# Designing a minibinder for a DUF86 domain-containing protein

The target is a DUF86 domain-containing protein from Pseudomonadota.

Target sequence: MNDIVLNKAEIIERALARVHDTYARHQQDLEQSLDAQDVIVLNLQRACEAAIDLAMHIVRIRGLGLPKDSKSAFSLLAQAQEISTQCADHLKKMTGFRNIAVHDYRVLDWVIVRSIIETHCGDLALFASEMVKKHG

Starting binder: GYKRFSGDIERTGNTLRVTLTDKDSSLQELVAIMRKQADVIADFEDGADFRIEVLSEDTFLLSAKDPRMIDSLERILRRLVQ

Predicted complex (target, then binder):
């Protein structure tokens, strides 16, 4: 039911709030604060995973095919015009980041992570908002 | 630091030369790690090109034309290689 859409959107929004709050407090010392790094990475992972789950749910309820992986779910949504091609491309980039973060987040280049926070977290928020509007 | 490999990193312009010195180290493992990292960075840098060239059992080259990409890859390598 729509409970899954609302639940996953809420997870995305709360996780992004934690990322933004922690980033704002630690902009000057992020590379030296392991606690801030752990909070940010965990919550970026949570937001990405919830977005993937949400996308797979929409693909299923709209009968758009069988998603073989996270990236194919976003492609199916774009093909069906549920999201723009640009939105799908941005979300696929985030799945690549999530895959690295799950295995070896201590290897991450924190210059790149700062860029993701400043320029790409909005893609996750917009996706959640659009899916609630269309399917909530 | 998250050091998992023993070796040396030498940068010349847009090329990083990595030589592993520990006999327990796996070049293939480090190359796999760096390829994954480079793929993600390239995605966020709008498809920036990179090249990995294995020279021997203990040495590989990593190069990228975009300075931001090669700088990022160097930062990652210096956290992995001691």
């Amino acid at each position: 039911m729509n409970d899954i859409v609302l639940n996953k959107a809420e997870i995305i929004e709360r996780a992004l709030a934690r990322v933004h709050d922690t980033y704002a407090r630690h902009q000057q010392d992020l590379e030296q604060s392991l606690d801030a790094q752990d909070v940010i990475v965990l919550n970026l992972q949570r937001a990405c995973e919830a977005a993937i789950d949400l996308a797979m749910h929409i693909v299923r309820i709209r009968g758009l095919g069988l998603p073989k992986d996270s990236k194919s779910a976003f492609s199916l949504l774009a093909q069906a015009q549920e999201i723009s091609t640009q939105c799908a491309d941005h979300l696929k980039k985030m799945t690549g980041f999530r895959n690295i973060a799950v295995h070896d987040y201590r290897v991450l280049d924190w210059v790149i992570v700062r860029s993701i926070i400043e320029t790409h977290c909005g893609d996750l928020a917009l996706f959640a908002s659009e899916m609630v509007k269309k399917h909530g | 630091g998250y050091k998992r490999f023993s070796g040396d990193i030498e940068r010349t312009g847009n090329t990083l030369r990595v030589t592993l010195t520990d006999k327990d180290s796996s070049l293939q493992e480090l190359v796999a790690i760096m390829r994954k990292q480079a793929d993600v960075i390239a995605d966020f840098e709008d498809g920036a090109d990179f090249r990995i060239e294995v020279l021997s059992e203990d040495t590989f080259l990593l190069s990228a034309k975009d300075p931001r990409m090669i700088d990022s890859l160097e930062r990652i390598l210096r956290r992995l290689v001691q």

All structures and effects on binding described here are computed predictions, not measurements.

## Contacts with the target loop

The starting binder is the first reference, meaning the best design so far. What does R79K, in its helix 2, do?

Result: The modelled interface improves, and this variant becomes the reference. Lysine keeps arginine's hydrogen bonds to the backbone of target R106 and L108 and also lies against target V107. Its slimmer tip may fit this loop better, although binder Q37 loses contact with target I100 and binder D46 loses its salt bridge to target K93.

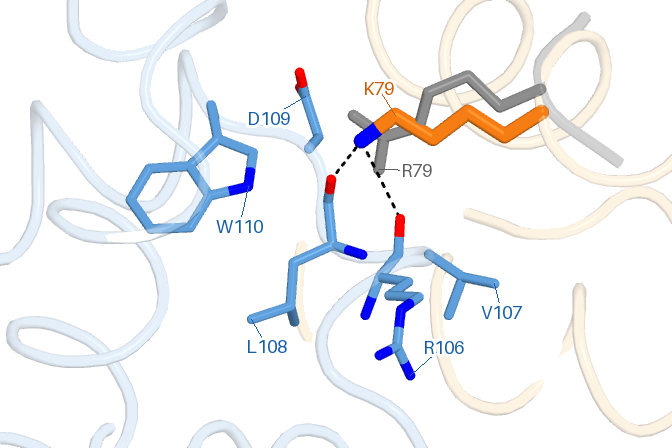
R79K beside target R106, V107, L108, D109 and W110, with the old side chain gray, the new one orange and target residues blue. Dashes in these pictures mark polar contacts in a single prediction; a bond that most other predictions lack is treated as absent in the text.

How does K36R+L80M, changing helices 1 and 2 respectively, compare?

Result: The pair is predicted to improve binding, and both mutations join the reference. Binder K36 only grazes target I100, whereas R36 forms a salt bridge with target D104. M80, like leucine, rests against target V107, and binder R75 and I76 gain packing with target D109 and V107, respectively. The salt bridge is a plausible contributor, but neither mutation is tested alone.

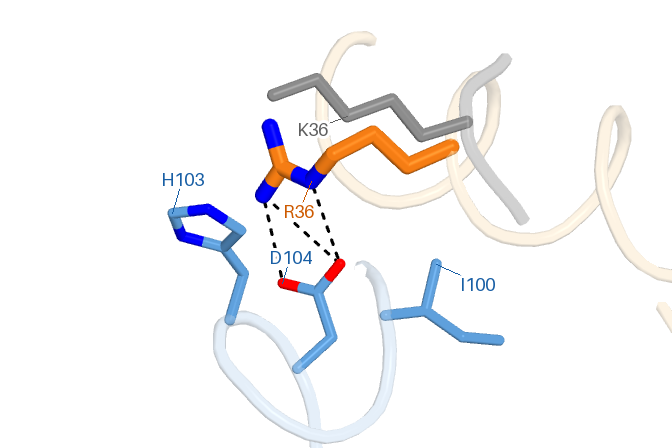
K36R near target I100, H103 and D104.

What follows from D66S+I76V, in a binder loop and helix 2?

Result: Predicted binding is about the same, so the reference stays. Binder position 66 has no lasting target contact in either form, and valine at 76 still reaches target V107 and D109.

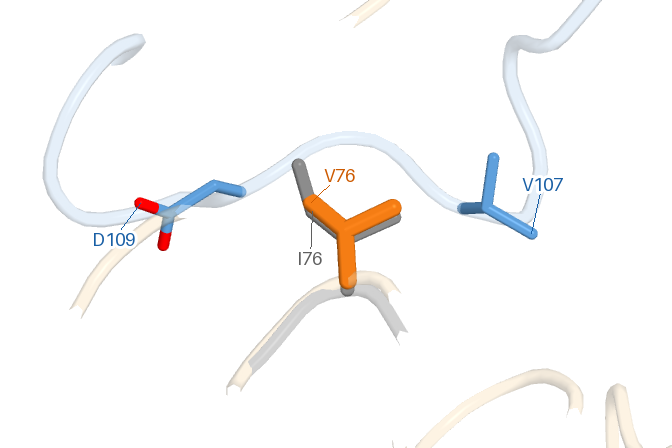
I76V next to target V107 and D109.

What happens with R36H in binder helix 1?

Result: The modelled interface deteriorates sharply. Histidine leans on target I100, but the salt bridge to target D104 disappears, and binder V40 and I76 lose some packing. Being shorter and mostly uncharged, histidine is probably a poor substitute opposite this carboxylate.

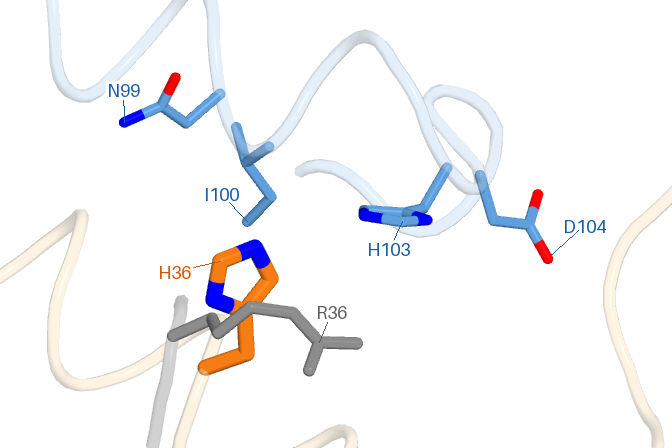
R36H with target N99, I100, H103 and D104.

In binder helix 2, what is the effect of R75K?

Result: This mutation is predicted to impair binding greatly. R75 forms a salt bridge with target D109 and lies along both that residue and target V111, while lysine scarcely reaches either. Positive charge alone seems insufficient here; arginine's reach and broad, flat tip probably matter.

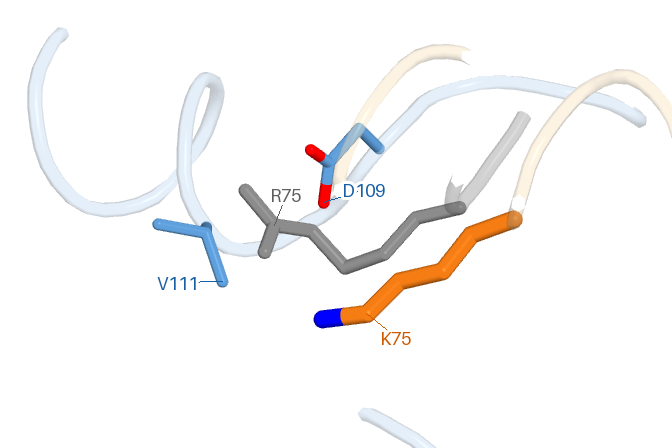
R75K opposite target D109 and V111.

## Helix 1 and the binder's loops

How does Y2V+F44T, in a binder loop and helix 1, fare?

Result: The modelled interface deteriorates markedly. Binder F44 nestles among target K93, M94, F97, I116 and H120, whereas threonine reaches only target I112 and I116. Valine at binder position 2 largely gives up tyrosine's contact with target R106 and V107. Emptying the mostly hydrophobic pocket is a likely cause, though this variant cannot separate the mutations.

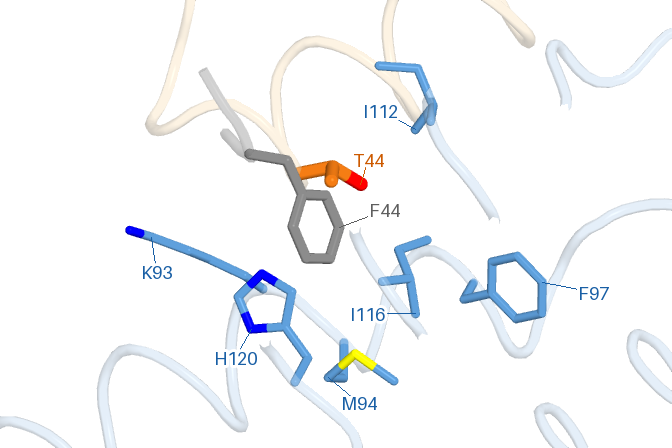
F44T amid target K93, M94, F97, I112, I116 and H120.

What does the loop mutation D66S do alone?

Result: The modelled interface is essentially unchanged, and the reference keeps D66. Neither aspartate nor serine makes a stable contact with the target.

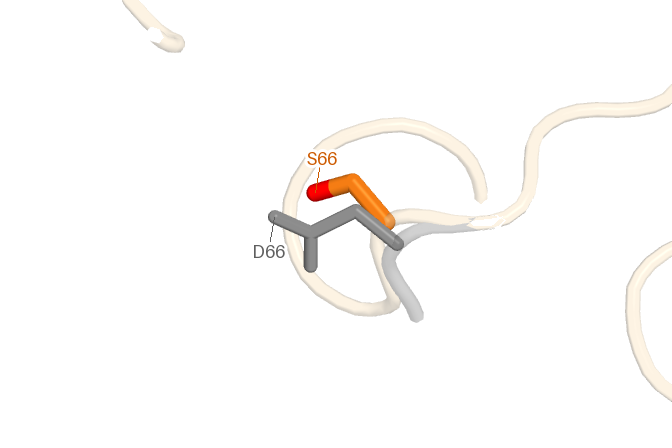
D66S, with no target residue close enough to be drawn.

What about E45L+D46N, where binder helix 1 runs into a loop?

Result: Predicted binding improves, and both mutations are carried forward. Binder D46 only brushes target K93 in the reference, while N46 hydrogen-bonds to it. Binder E45 has a marginal contact with target I112 and L45 has no persistent one, so new hydrophobic packing is not evident. The hydrogen bond may help, but the credit cannot be divided.

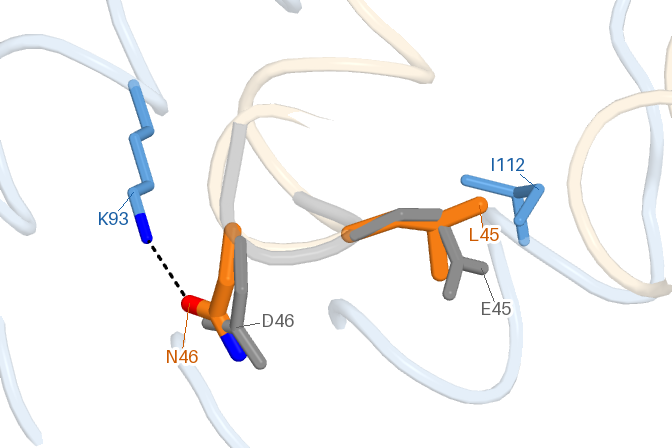
E45L+D46N near target K93 and I112.

## The contact faces of both binder helices

How does the interface respond to V40Y+R75Y, one mutation in each helix?

Result: The variant is predicted to impair binding severely. Y40 keeps valine's contacts with target G96, F97 and I100 and extends to target I112 and I116, but binder F44 loses target K93, M94 and F97. Y75 touches target D109 without a salt bridge and misses target V111. Crowding of F44 and loss of the charge pair could both contribute.

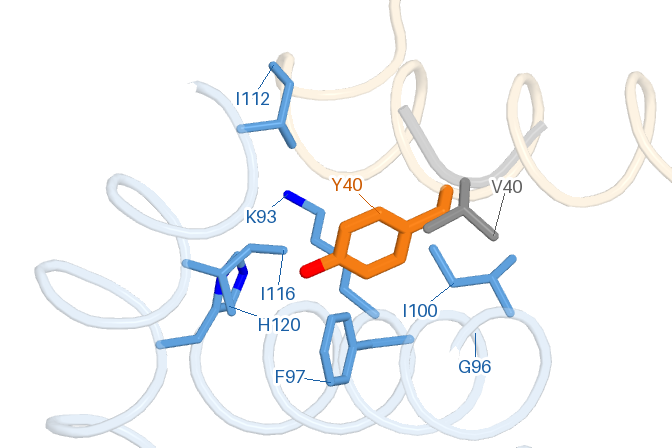
V40Y among target K93, G96, F97, I100, I112, I116 and H120.

What comes of R75G+M80L, both in helix 2?

Result: A large deterioration of the modelled interface follows. Glycine has no side chain to replace arginine's contacts with target D109 and V111, and it generally destabilizes helices. L80 still meets target V107. Given R75K, the missing arginine is the likelier cause, although M80L may contribute.

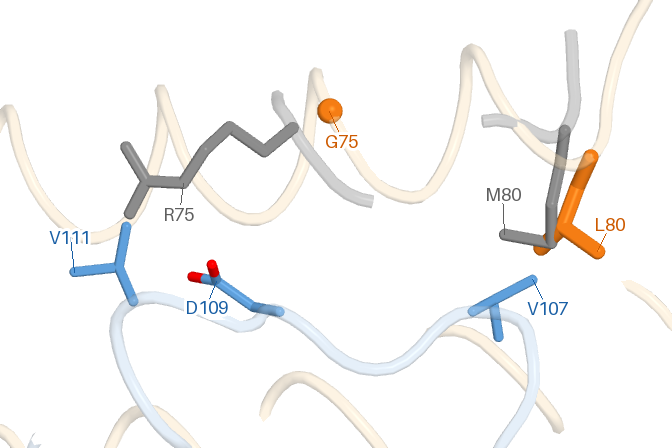
R75G+M80L with target V107, D109 and V111.

What happens when V40W+M80Y places an aromatic residue in each helix?

Result: The modelled interface deteriorates. W40 adds contacts with target I112 and I116, and Y80 keeps target V107 while hydrogen-bonding to target D104. However, binder F44 loses target M94 and F97, and binder I76 loses target V107. The bulky rings seem to gain contacts at their neighbors' expense.

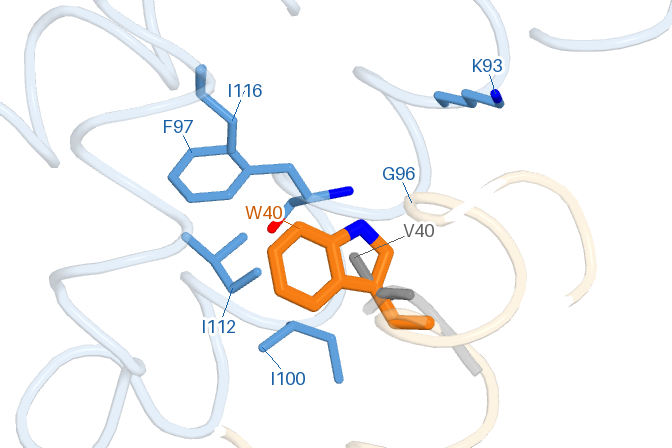
V40W beside target K93, G96, F97, I100, I112 and I116.

How does I76V in helix 2 behave by itself?

Result: Predicted binding holds roughly steady, and the reference retains I76. Valine preserves the contacts with target V107 and D109. The hydrogen bond from binder N46 to target K93 disappears, suggesting that it is not essential.

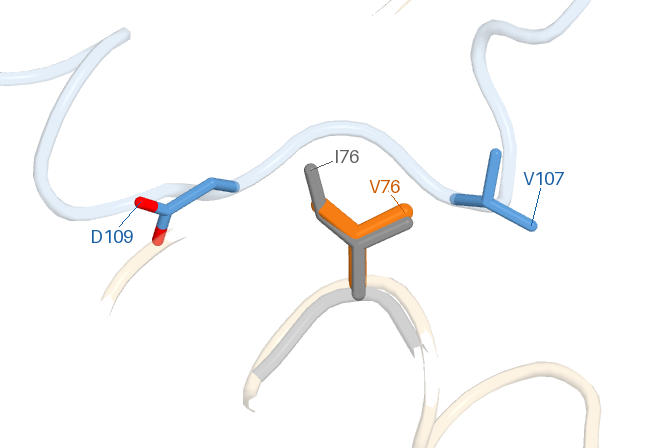
I76V alongside target V107 and D109.

What does F44N do in helix 1?

Result: It is predicted to impair binding substantially. Asparagine touches target I112 and hydrogen-bonds to target S115, but abandons the ring's contacts with target K93, M94, F97, I116 and H120. A small polar side chain apparently cannot compensate for leaving this pocket unfilled.

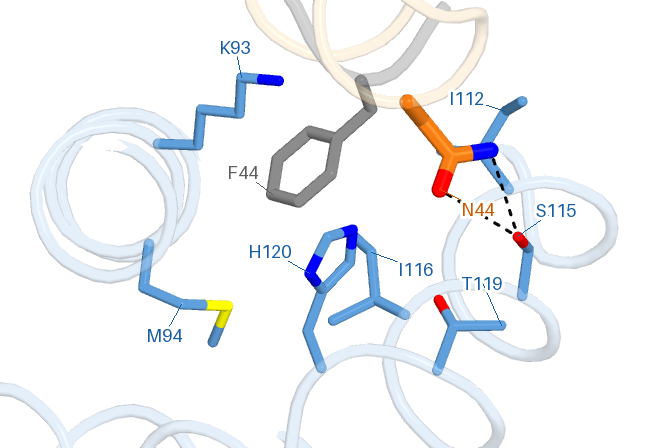
F44N with target K93, M94, I112, S115, I116, T119 and H120.

## Around target R106 and V107

What is the effect of Y2G, in the binder's N-terminal loop?

Result: The modelled interface fares about the same, and the reference stands. Tyrosine lies against target R106, which glycine hardly reaches. That contact appears dispensable, pointing to F44T as the main problem in Y2V+F44T.

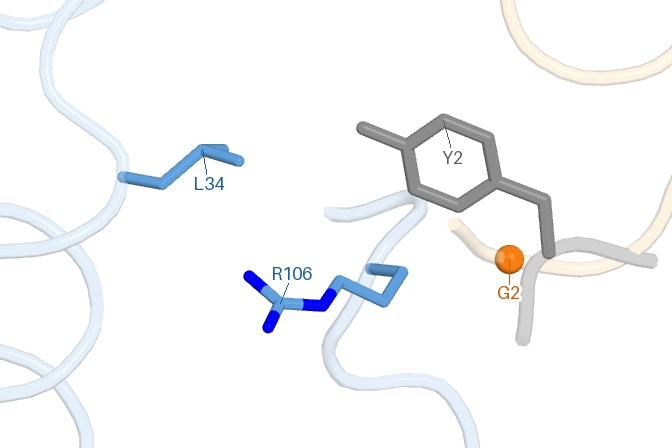
Y2G near target L34 and R106.

How does I76T in helix 2 compare with the reference?

Result: The modelled interface deteriorates greatly. Threonine keeps the contact with target V107 but loses that with target D109. Since similarly sized valine is tolerated, the polar hydroxyl is a likelier problem than reduced size.

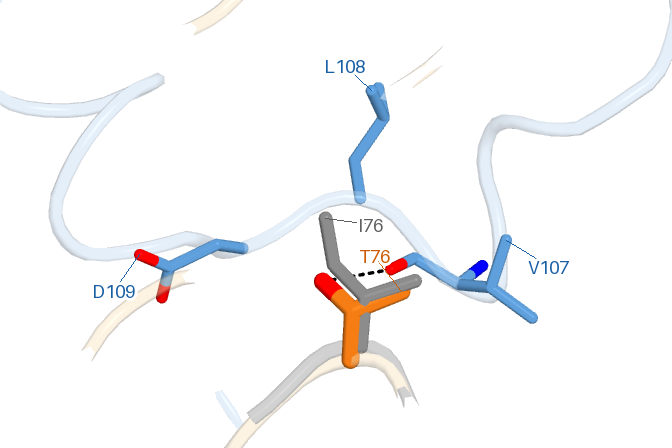
I76T beside target V107, L108 and D109.

What does M80W bring to helix 2?

Result: The mutation is predicted to impair binding. Tryptophan, like methionine, touches target V107, but binder I76 loses that same partner and binder N46 loses its hydrogen bond to target K93. The I76 loss also occurs in the variant containing M80Y, so a large ring may disturb neighboring packing.

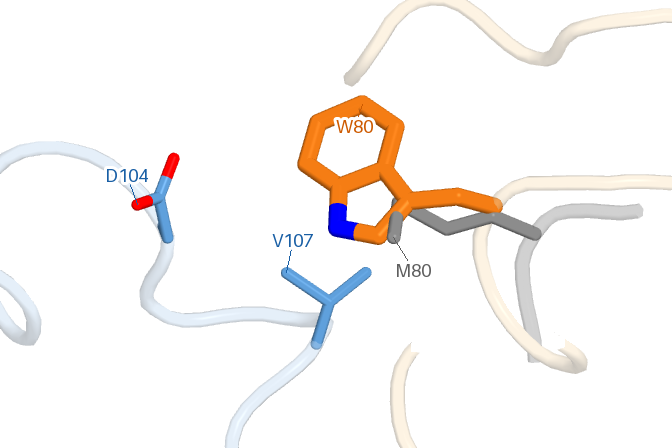
M80W near target D104 and V107.

## The whole interface

The best design carries K36R+E45L+D46N+R79K+L80M. Its interface is confidently predicted, and its modelled binding is far better than the starting binder's.

Final binder: GYKRFSGDIERTGNTLRVTLTDKDSSLQELVAIMRRQADVIADFLNGADFRIEVLSEDTFLLSAKDPRMIDSLERILRKMVQ

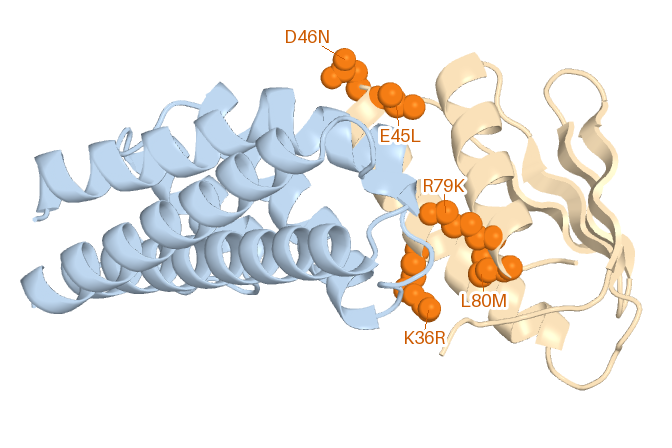
The final complex, with the target pale blue, the binder pale orange and side chains that differ from the start as orange spheres.

On binder helix 1, the predictions favor phenylalanine at 44, filling the pocket around target M94, F97 and I116, and arginine at 36, pairing with target D104. Compact valine appears to suit position 40, although larger residues there are tested only alongside other mutations. Binder L45 and N46 are favored as a pair.

On binder helix 2, they favor arginine at 75 for target D109, isoleucine or valine at 76, lysine at 79 against the target loop's backbone, and probably a flexible hydrophobic residue such as methionine at 80 beside target V107. Binder positions 2 and 66 appear to matter little.

The predictions argue against small polar residues at binder position 44, threonine at 76, histidine at 36, bulky rings at 40 or 80, and replacing R75, even with lysine.